Designing a nanobody against an archaeal HTH iclR-type protein

A phenylalanine sits on a helix of our target, an archaeal HTH iclR-type domain-containing protein, offering its flat aromatic ring to a binder. The site around it mixes leucines, an isoleucine and another phenylalanine with polar residues, including arginines and a histidine.

The target sequence is: MGFPSAVDPRPMNRLDSLLELLSDGEWHRIADLSARLRLPEPRLKTILLFLSEHGFVQYRESEGSVKIQSELKALMEM

The starting nanobody is: QVQLVESGGGLVQAGGSLRLSCAASGFGVLLLSVHWYRQAPGKEREWVAAIKIPTGTTHYADSVKGRFTISRDNAKNTVYLQMNSLKPEDTAVYYCNVLVLDPDLDLLNYWGQGTQVTVSS

Every binding outcome and structure here is computed rather than measured. Residues are numbered sequentially along each chain, without an antibody numbering scheme.

The nanobody starts with all three binding loops engaged. In CDR1, L30 lies against target L15 and F56, and L32 against target F50, that helical phenylalanine, and F56. CDR2 meets the target from E53 to F56, while the leucine-rich CDR3 covers target L15, I47, F50 and L51. Each variant is made from the best design so far, the current lead.

How does binding shift, if at all, with L30→Y/L105→F/L107→I? It is predicted to shift sharply downward. In the lead, L30 meets target L15 and F56, L105 in CDR3 meets target R14, L15 and I47, and L107 rests on target F50. The variant cannot be placed reliably, so its contacts are unknown. The larger rings may crowd the interface, but no single substitution can be blamed.

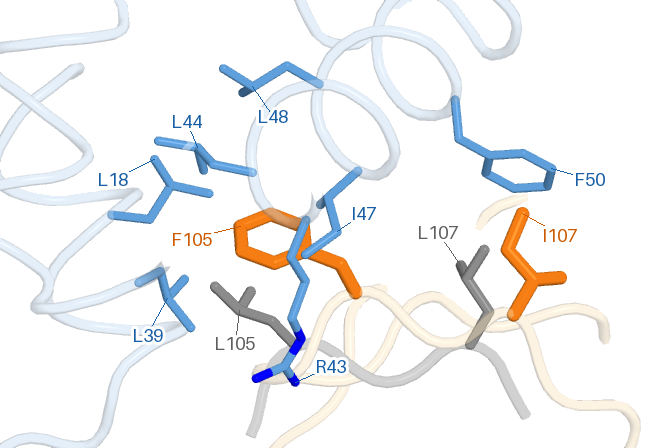
L105→F and L107→I are laid onto the earlier pose near target L18, L39, R43, I47 and F50, with old side chains gray, new ones orange and target residues blue. In every panel, a dashed line is a polar contact in that particular model; the text follows the consensus of the predictions, so the two can differ.

Would swapping the current lead for L31→R improve it? No, the prediction is a lateral change, and the lead stays. This CDR1 residue only grazes target F56, whether leucine or arginine. With so little contact, it can apparently take a charge at little cost.

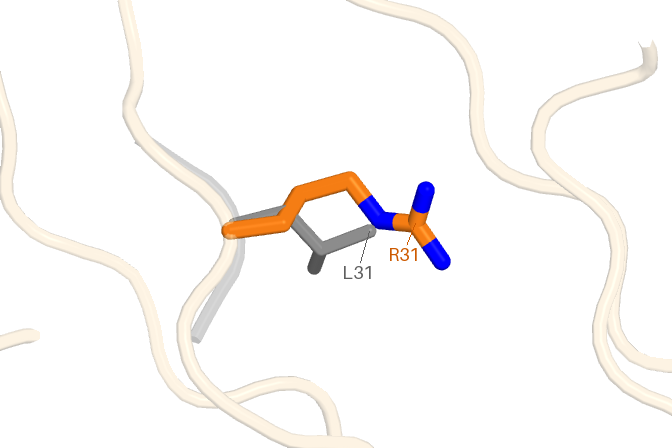
L31→R is shown with no target residue close enough to draw.

Does V29→I/L30→Y/P54→V compromise binding? Yes, predicted binding suffers badly. In CDR1, position 29 loses its faint touch on target L15, and Y30 keeps L15 but trades target F56 for L19. In CDR2, V54 meets target G55 and F56 as proline does. Binder L105 also loses target I47. Tyrosine's departure from F56 is a plausible cause, though it is not tested alone.

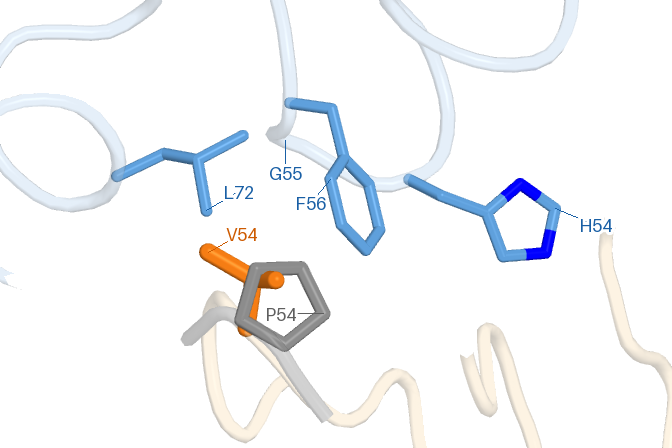
P54→V is shown beside target H54, G55, F56 and L72.

Which way does binding move with L30→V/L31→I/L105→G? Far downward, in the prediction, and no dependable pose emerges. Valine shortens the side chain that reaches target L15 and F56, and glycine removes the one lying against target R14, L15 and I47. Lost hydrophobic surface seems a likelier explanation than the change at peripheral L31, although the effects cannot be separated.

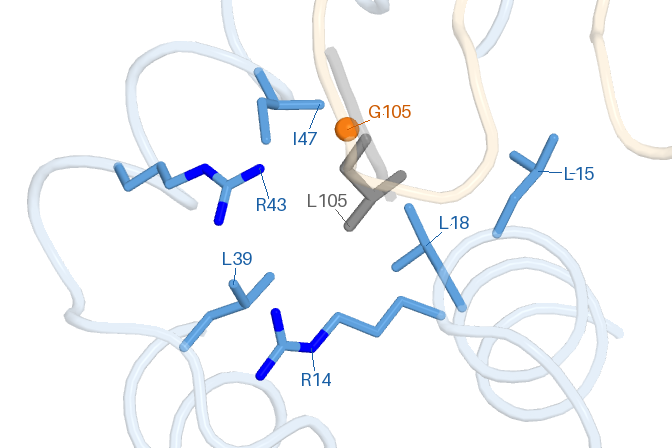
L105→G is laid onto the earlier pose among target R14, L15, L18, L39, R43 and I47.

Would G28→V make a better lead? No, it is a predicted setback. The CDR1 glycine brushes target L15, whereas valine finds no lasting contact, and binder L32 picks up target L51. These contacts do little to explain the drop. Glycine allows backbone angles that branched valine resists, so loop shape may be involved.

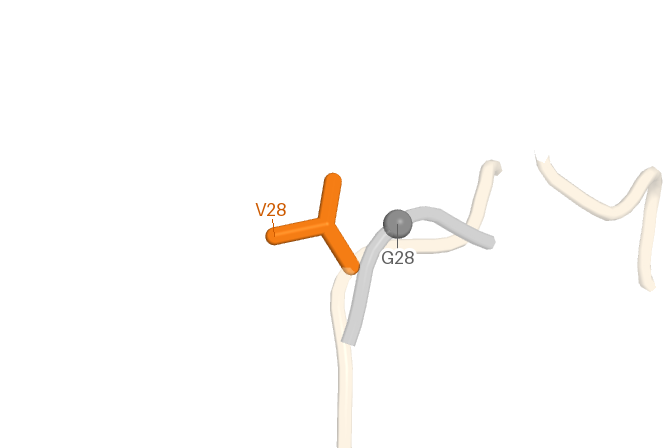
G28→V is shown with no target residue near enough to include.

Is binding compromised by L101→Q? Yes, the modelled loss is large. This CDR3 leucine nestles against target L15, I47 and L51, and glutamine only skims them. Glutamine is similar in size, but its amide needs hydrogen-bond partners that these hydrocarbon side chains cannot supply. As a lone substitution, it is good evidence that this spot favors a nonpolar residue.

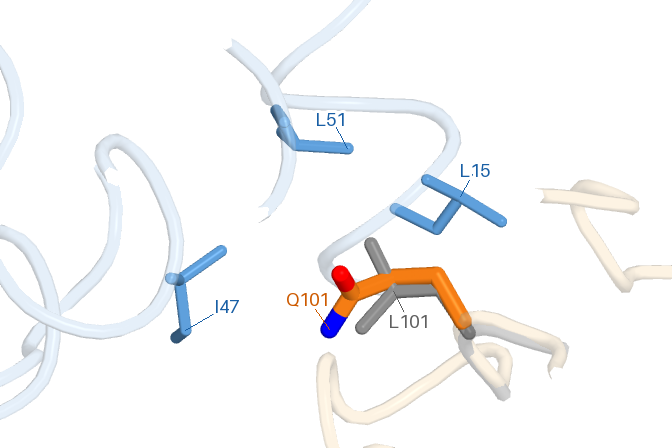
L101→Q is shown with target L15, I47 and L51.

Does binding shift with K52→R? It is predicted to stay about level, so lysine remains. Both CDR2 residues hydrogen-bond to the backbone of target E53 and lean on target H54, suggesting that either long, positive side chain can do the job. Binder L105 loses target I47 without evident cost.

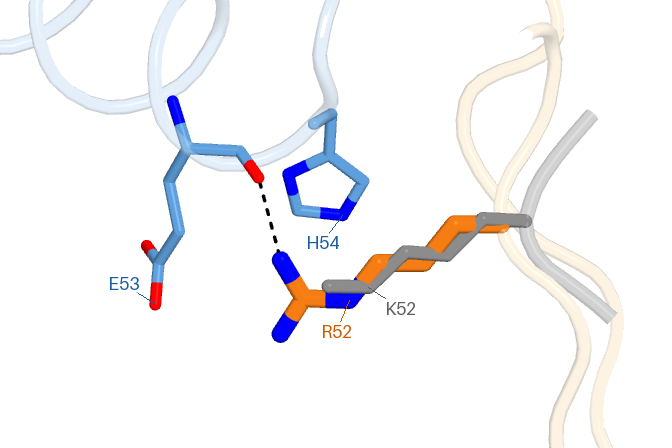
K52→R is shown next to target E53 and H54.

Would moving to V29→E/P54→V/L101→W be an improvement? No, it is a major computed setback, with no trustworthy pose to inspect. In the lead, V29 grazes target L15, P54 sits against target G55 and F56, and L101 covers target L15, I47 and L51. Tryptophan may be too bulky there, but the new charge or the lost proline could also matter.

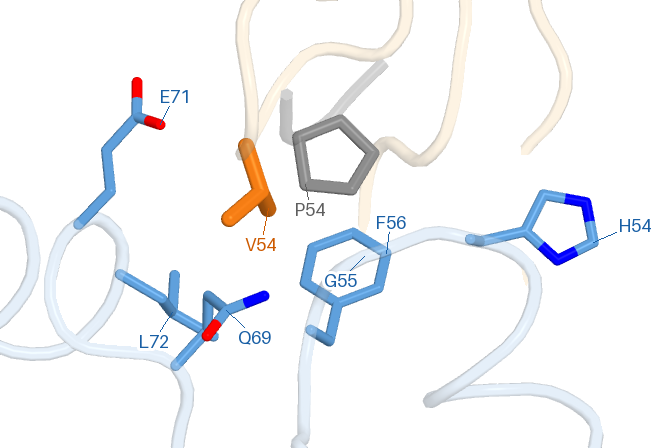
P54→V is shown with target H54, G55, F56, Q69, E71 and L72.

Does L30→F/P54→Y/P103→I compromise binding? Yes, it is predicted to weaken. F30 keeps target L15 and F56 and adds L51 and M78, while Y54 keeps target F56 but loses G55. In CDR3, I103 preserves proline's contact with target N13 and its backbone hydrogen bonds to target R14 and L15. The cause is unclear, but reaching more residues evidently does not guarantee a better design.

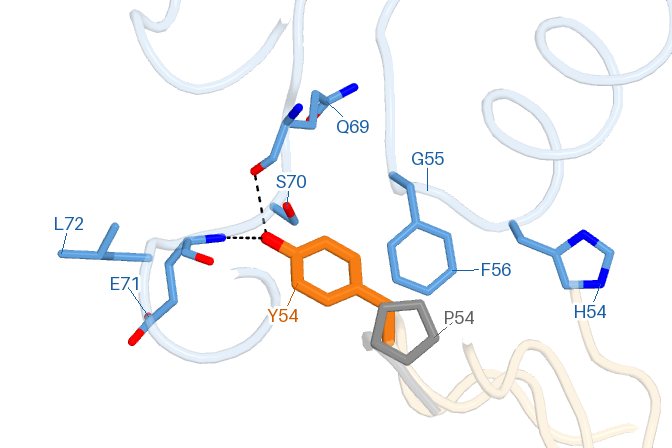
P54→Y is shown near target H54, G55, F56 and Q69 through L72.

How does binding respond to D106→Y? The prediction hardly moves, and the lead is unchanged. The CDR3 aspartate forms a salt bridge with target R43, whereas tyrosine lies against that arginine. Binder L105 gains a backbone hydrogen bond to R43 and loses target I47. The gains and losses may roughly cancel.

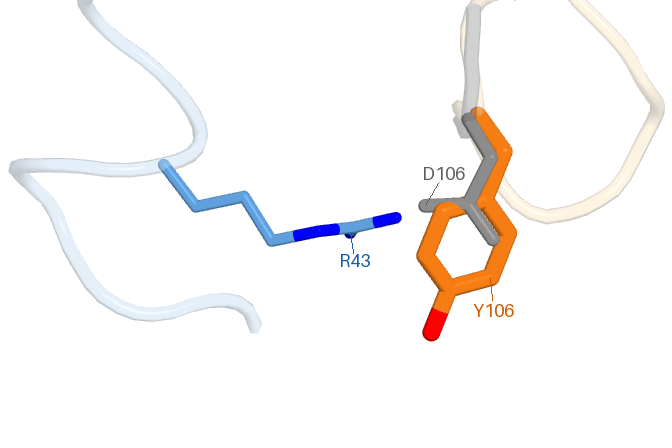
D106→Y is shown beside target R43.

Would D106→R improve on the current lead? No, it is a sideways step in predicted binding and is not kept. The salt bridge gives way to a positive charge near positive target R43. Binder K52 also loses its bond to target E53, and L105 loses target I47. In possible compensation, binder D104 forms a salt bridge with target R14, while L30 and P54 reach target L75 and E71, respectively. Both variants at 106 suggest that its salt bridge is dispensable.

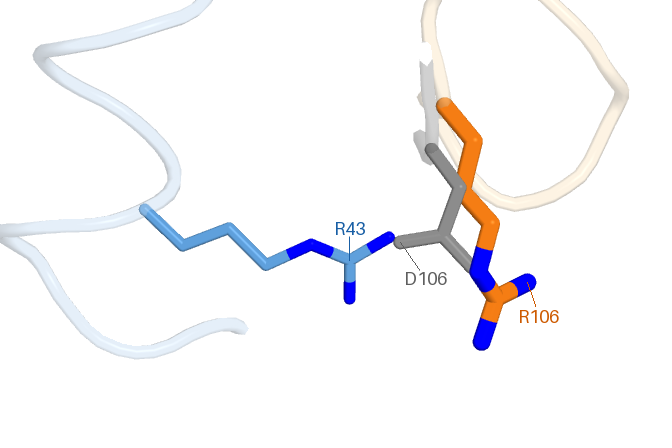
D106→R is shown beside target R43.

Does L32→I harm binding? No, predicted binding is intact, though the lead keeps leucine. Isoleucine holds on to target F50 and F56 and adds H54, while binder K52 loses its hydrogen bond to target E53. The aromatic rings seem to accept either hydrophobic shape at this CDR1 position.

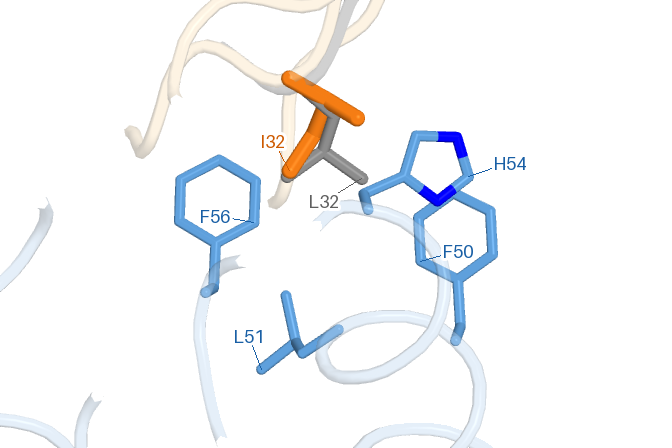
L32→I is shown among target F50, L51, H54 and F56.

How does binding shift, if at all, with S33→E? It is predicted to shift upward, and this variant becomes the current lead. The short CDR1 serine scarcely reaches target H54, but glutamate lies against it and forms a hydrogen bond. The extra length probably brings a good acceptor within reach of the histidine ring. Meanwhile, binder L107 takes over from L105 at target I47, and K52 loses its bond to target E53.

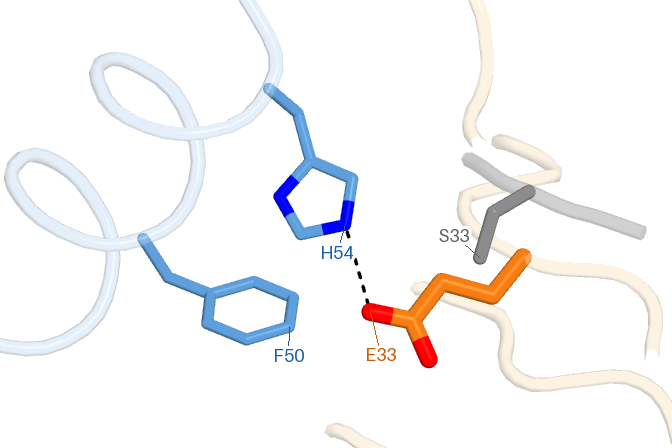
S33→E is shown with target F50 and H54.

Would trading this lead for E33→A/T55→I/D102→T help? No, the model gives a setback. Alanine gives up the hydrogen bond and most of the contact with target H54. I55 in CDR2 settles against target G55, position 102 in CDR3 still only brushes target L15, and target I47 passes from binder L107 back to L105. Losing glutamate is the likeliest cause, given its benefit alone, but the other substitutions may contribute.

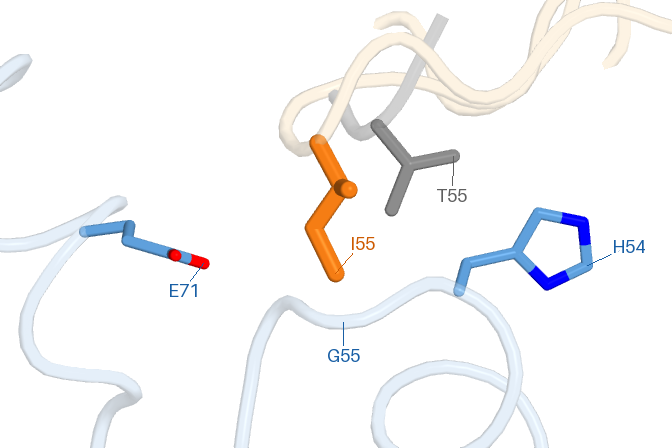
T55→I is shown near target H54, G55 and E71.

Does L107→F compromise binding? It doesn't; it strengthens predicted binding and joins E33 in the current lead. Phenylalanine meets target I47 and F50 just as the CDR3 leucine does, but its broad ring may cover them better and suit the aromatic F50. Elsewhere, binder I53 gains contact with target F56, and L105 regains target I47.

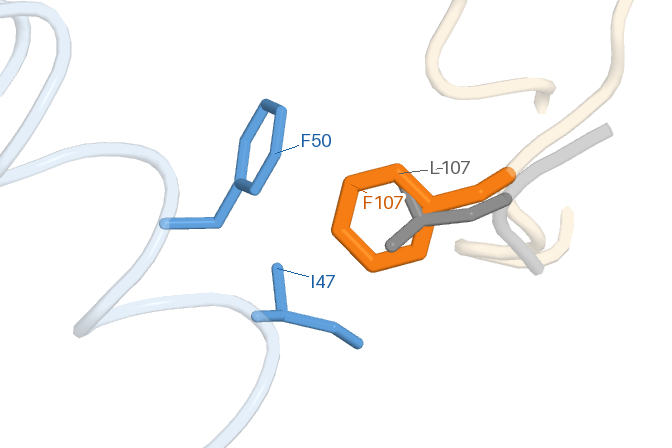
L107→F is shown with target I47 and F50.

Where does binding go with L30→T/E33→I/I53→L? Steeply downward, by prediction. T30 leaves target L15, F56 and L72 for L75. I33 still touches target H54 but cannot form the hydrogen bond, and L53 in CDR2 comes away from target F56. Binder L32, P54 and L101 lose target F50, G55 and I47, respectively, while K52 and P54 find new contacts, including target E71 and A74. Together, the substitutions appear to unsettle the hydrophobic center.

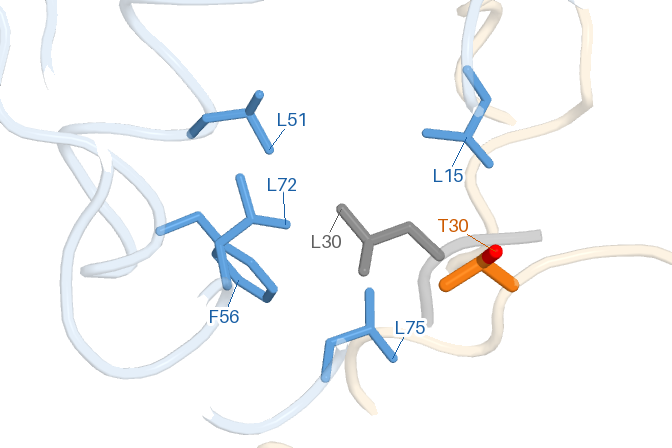
L30→T is shown among target L15, L51, F56, L72 and L75.

Would swapping the current lead for L31→H/I53→L/L108→V improve it? Yes, it is a predicted improvement, and all three substitutions are kept. H31 grazes target F56 much as leucine does. Position 53 goes from firm contact with target F56 to light touches on H54 and F56, and position 108 in CDR3 has no stable target contact either way. These contacts don't explain the gain, and no substitution can take individual credit.

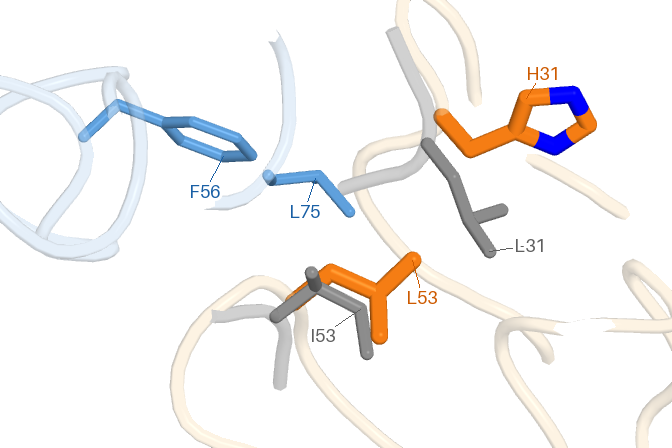
I53→L and L31→H are shown with target F56 and L75.

That makes L31→H/S33→E/I53→L/L107→F/L108→V the best design overall, with a confidently modelled interface and far better predicted binding than the start.

Its sequence is: QVQLVESGGGLVQAGGSLRLSCAASGFGVLHLEVHWYRQAPGKEREWVAAIKLPTGTTHYADSVKGRFTISRDNAKNTVYLQMNSLKPEDTAVYYCNVLVLDPDLDFVNYWGQGTQVTVSS

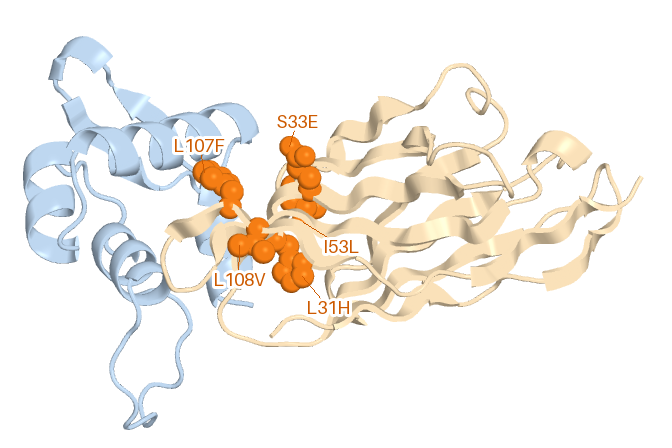
The whole final complex shows the target in pale blue and the binder in pale orange, with side chains that differ from the start as orange spheres.

For this target, the predictions favor a closely fitted hydrophobic center. That means binder L101 against target L15, I47 and L51, and phenylalanine at 107 against target I47 and F50. Binder L99 also covers F50, and either leucine or isoleucine at 32 spans target F50 and F56. Binder L30, P54 and L105 look worth keeping, since every variant replacing them fares worse, though always alongside other substitutions.

Around that center, the predictions favor glutamate at binder position 33 to hydrogen-bond with target H54, while the CDR3 backbone bonds to target R14, L15 and R43. Binder positions 31, 52 and 106 tolerate the replacements tried. They argue against glutamine at 101 and valine in place of G28 and, less certainly, against shrinking L30 or L105 or enlarging them into aromatic rings.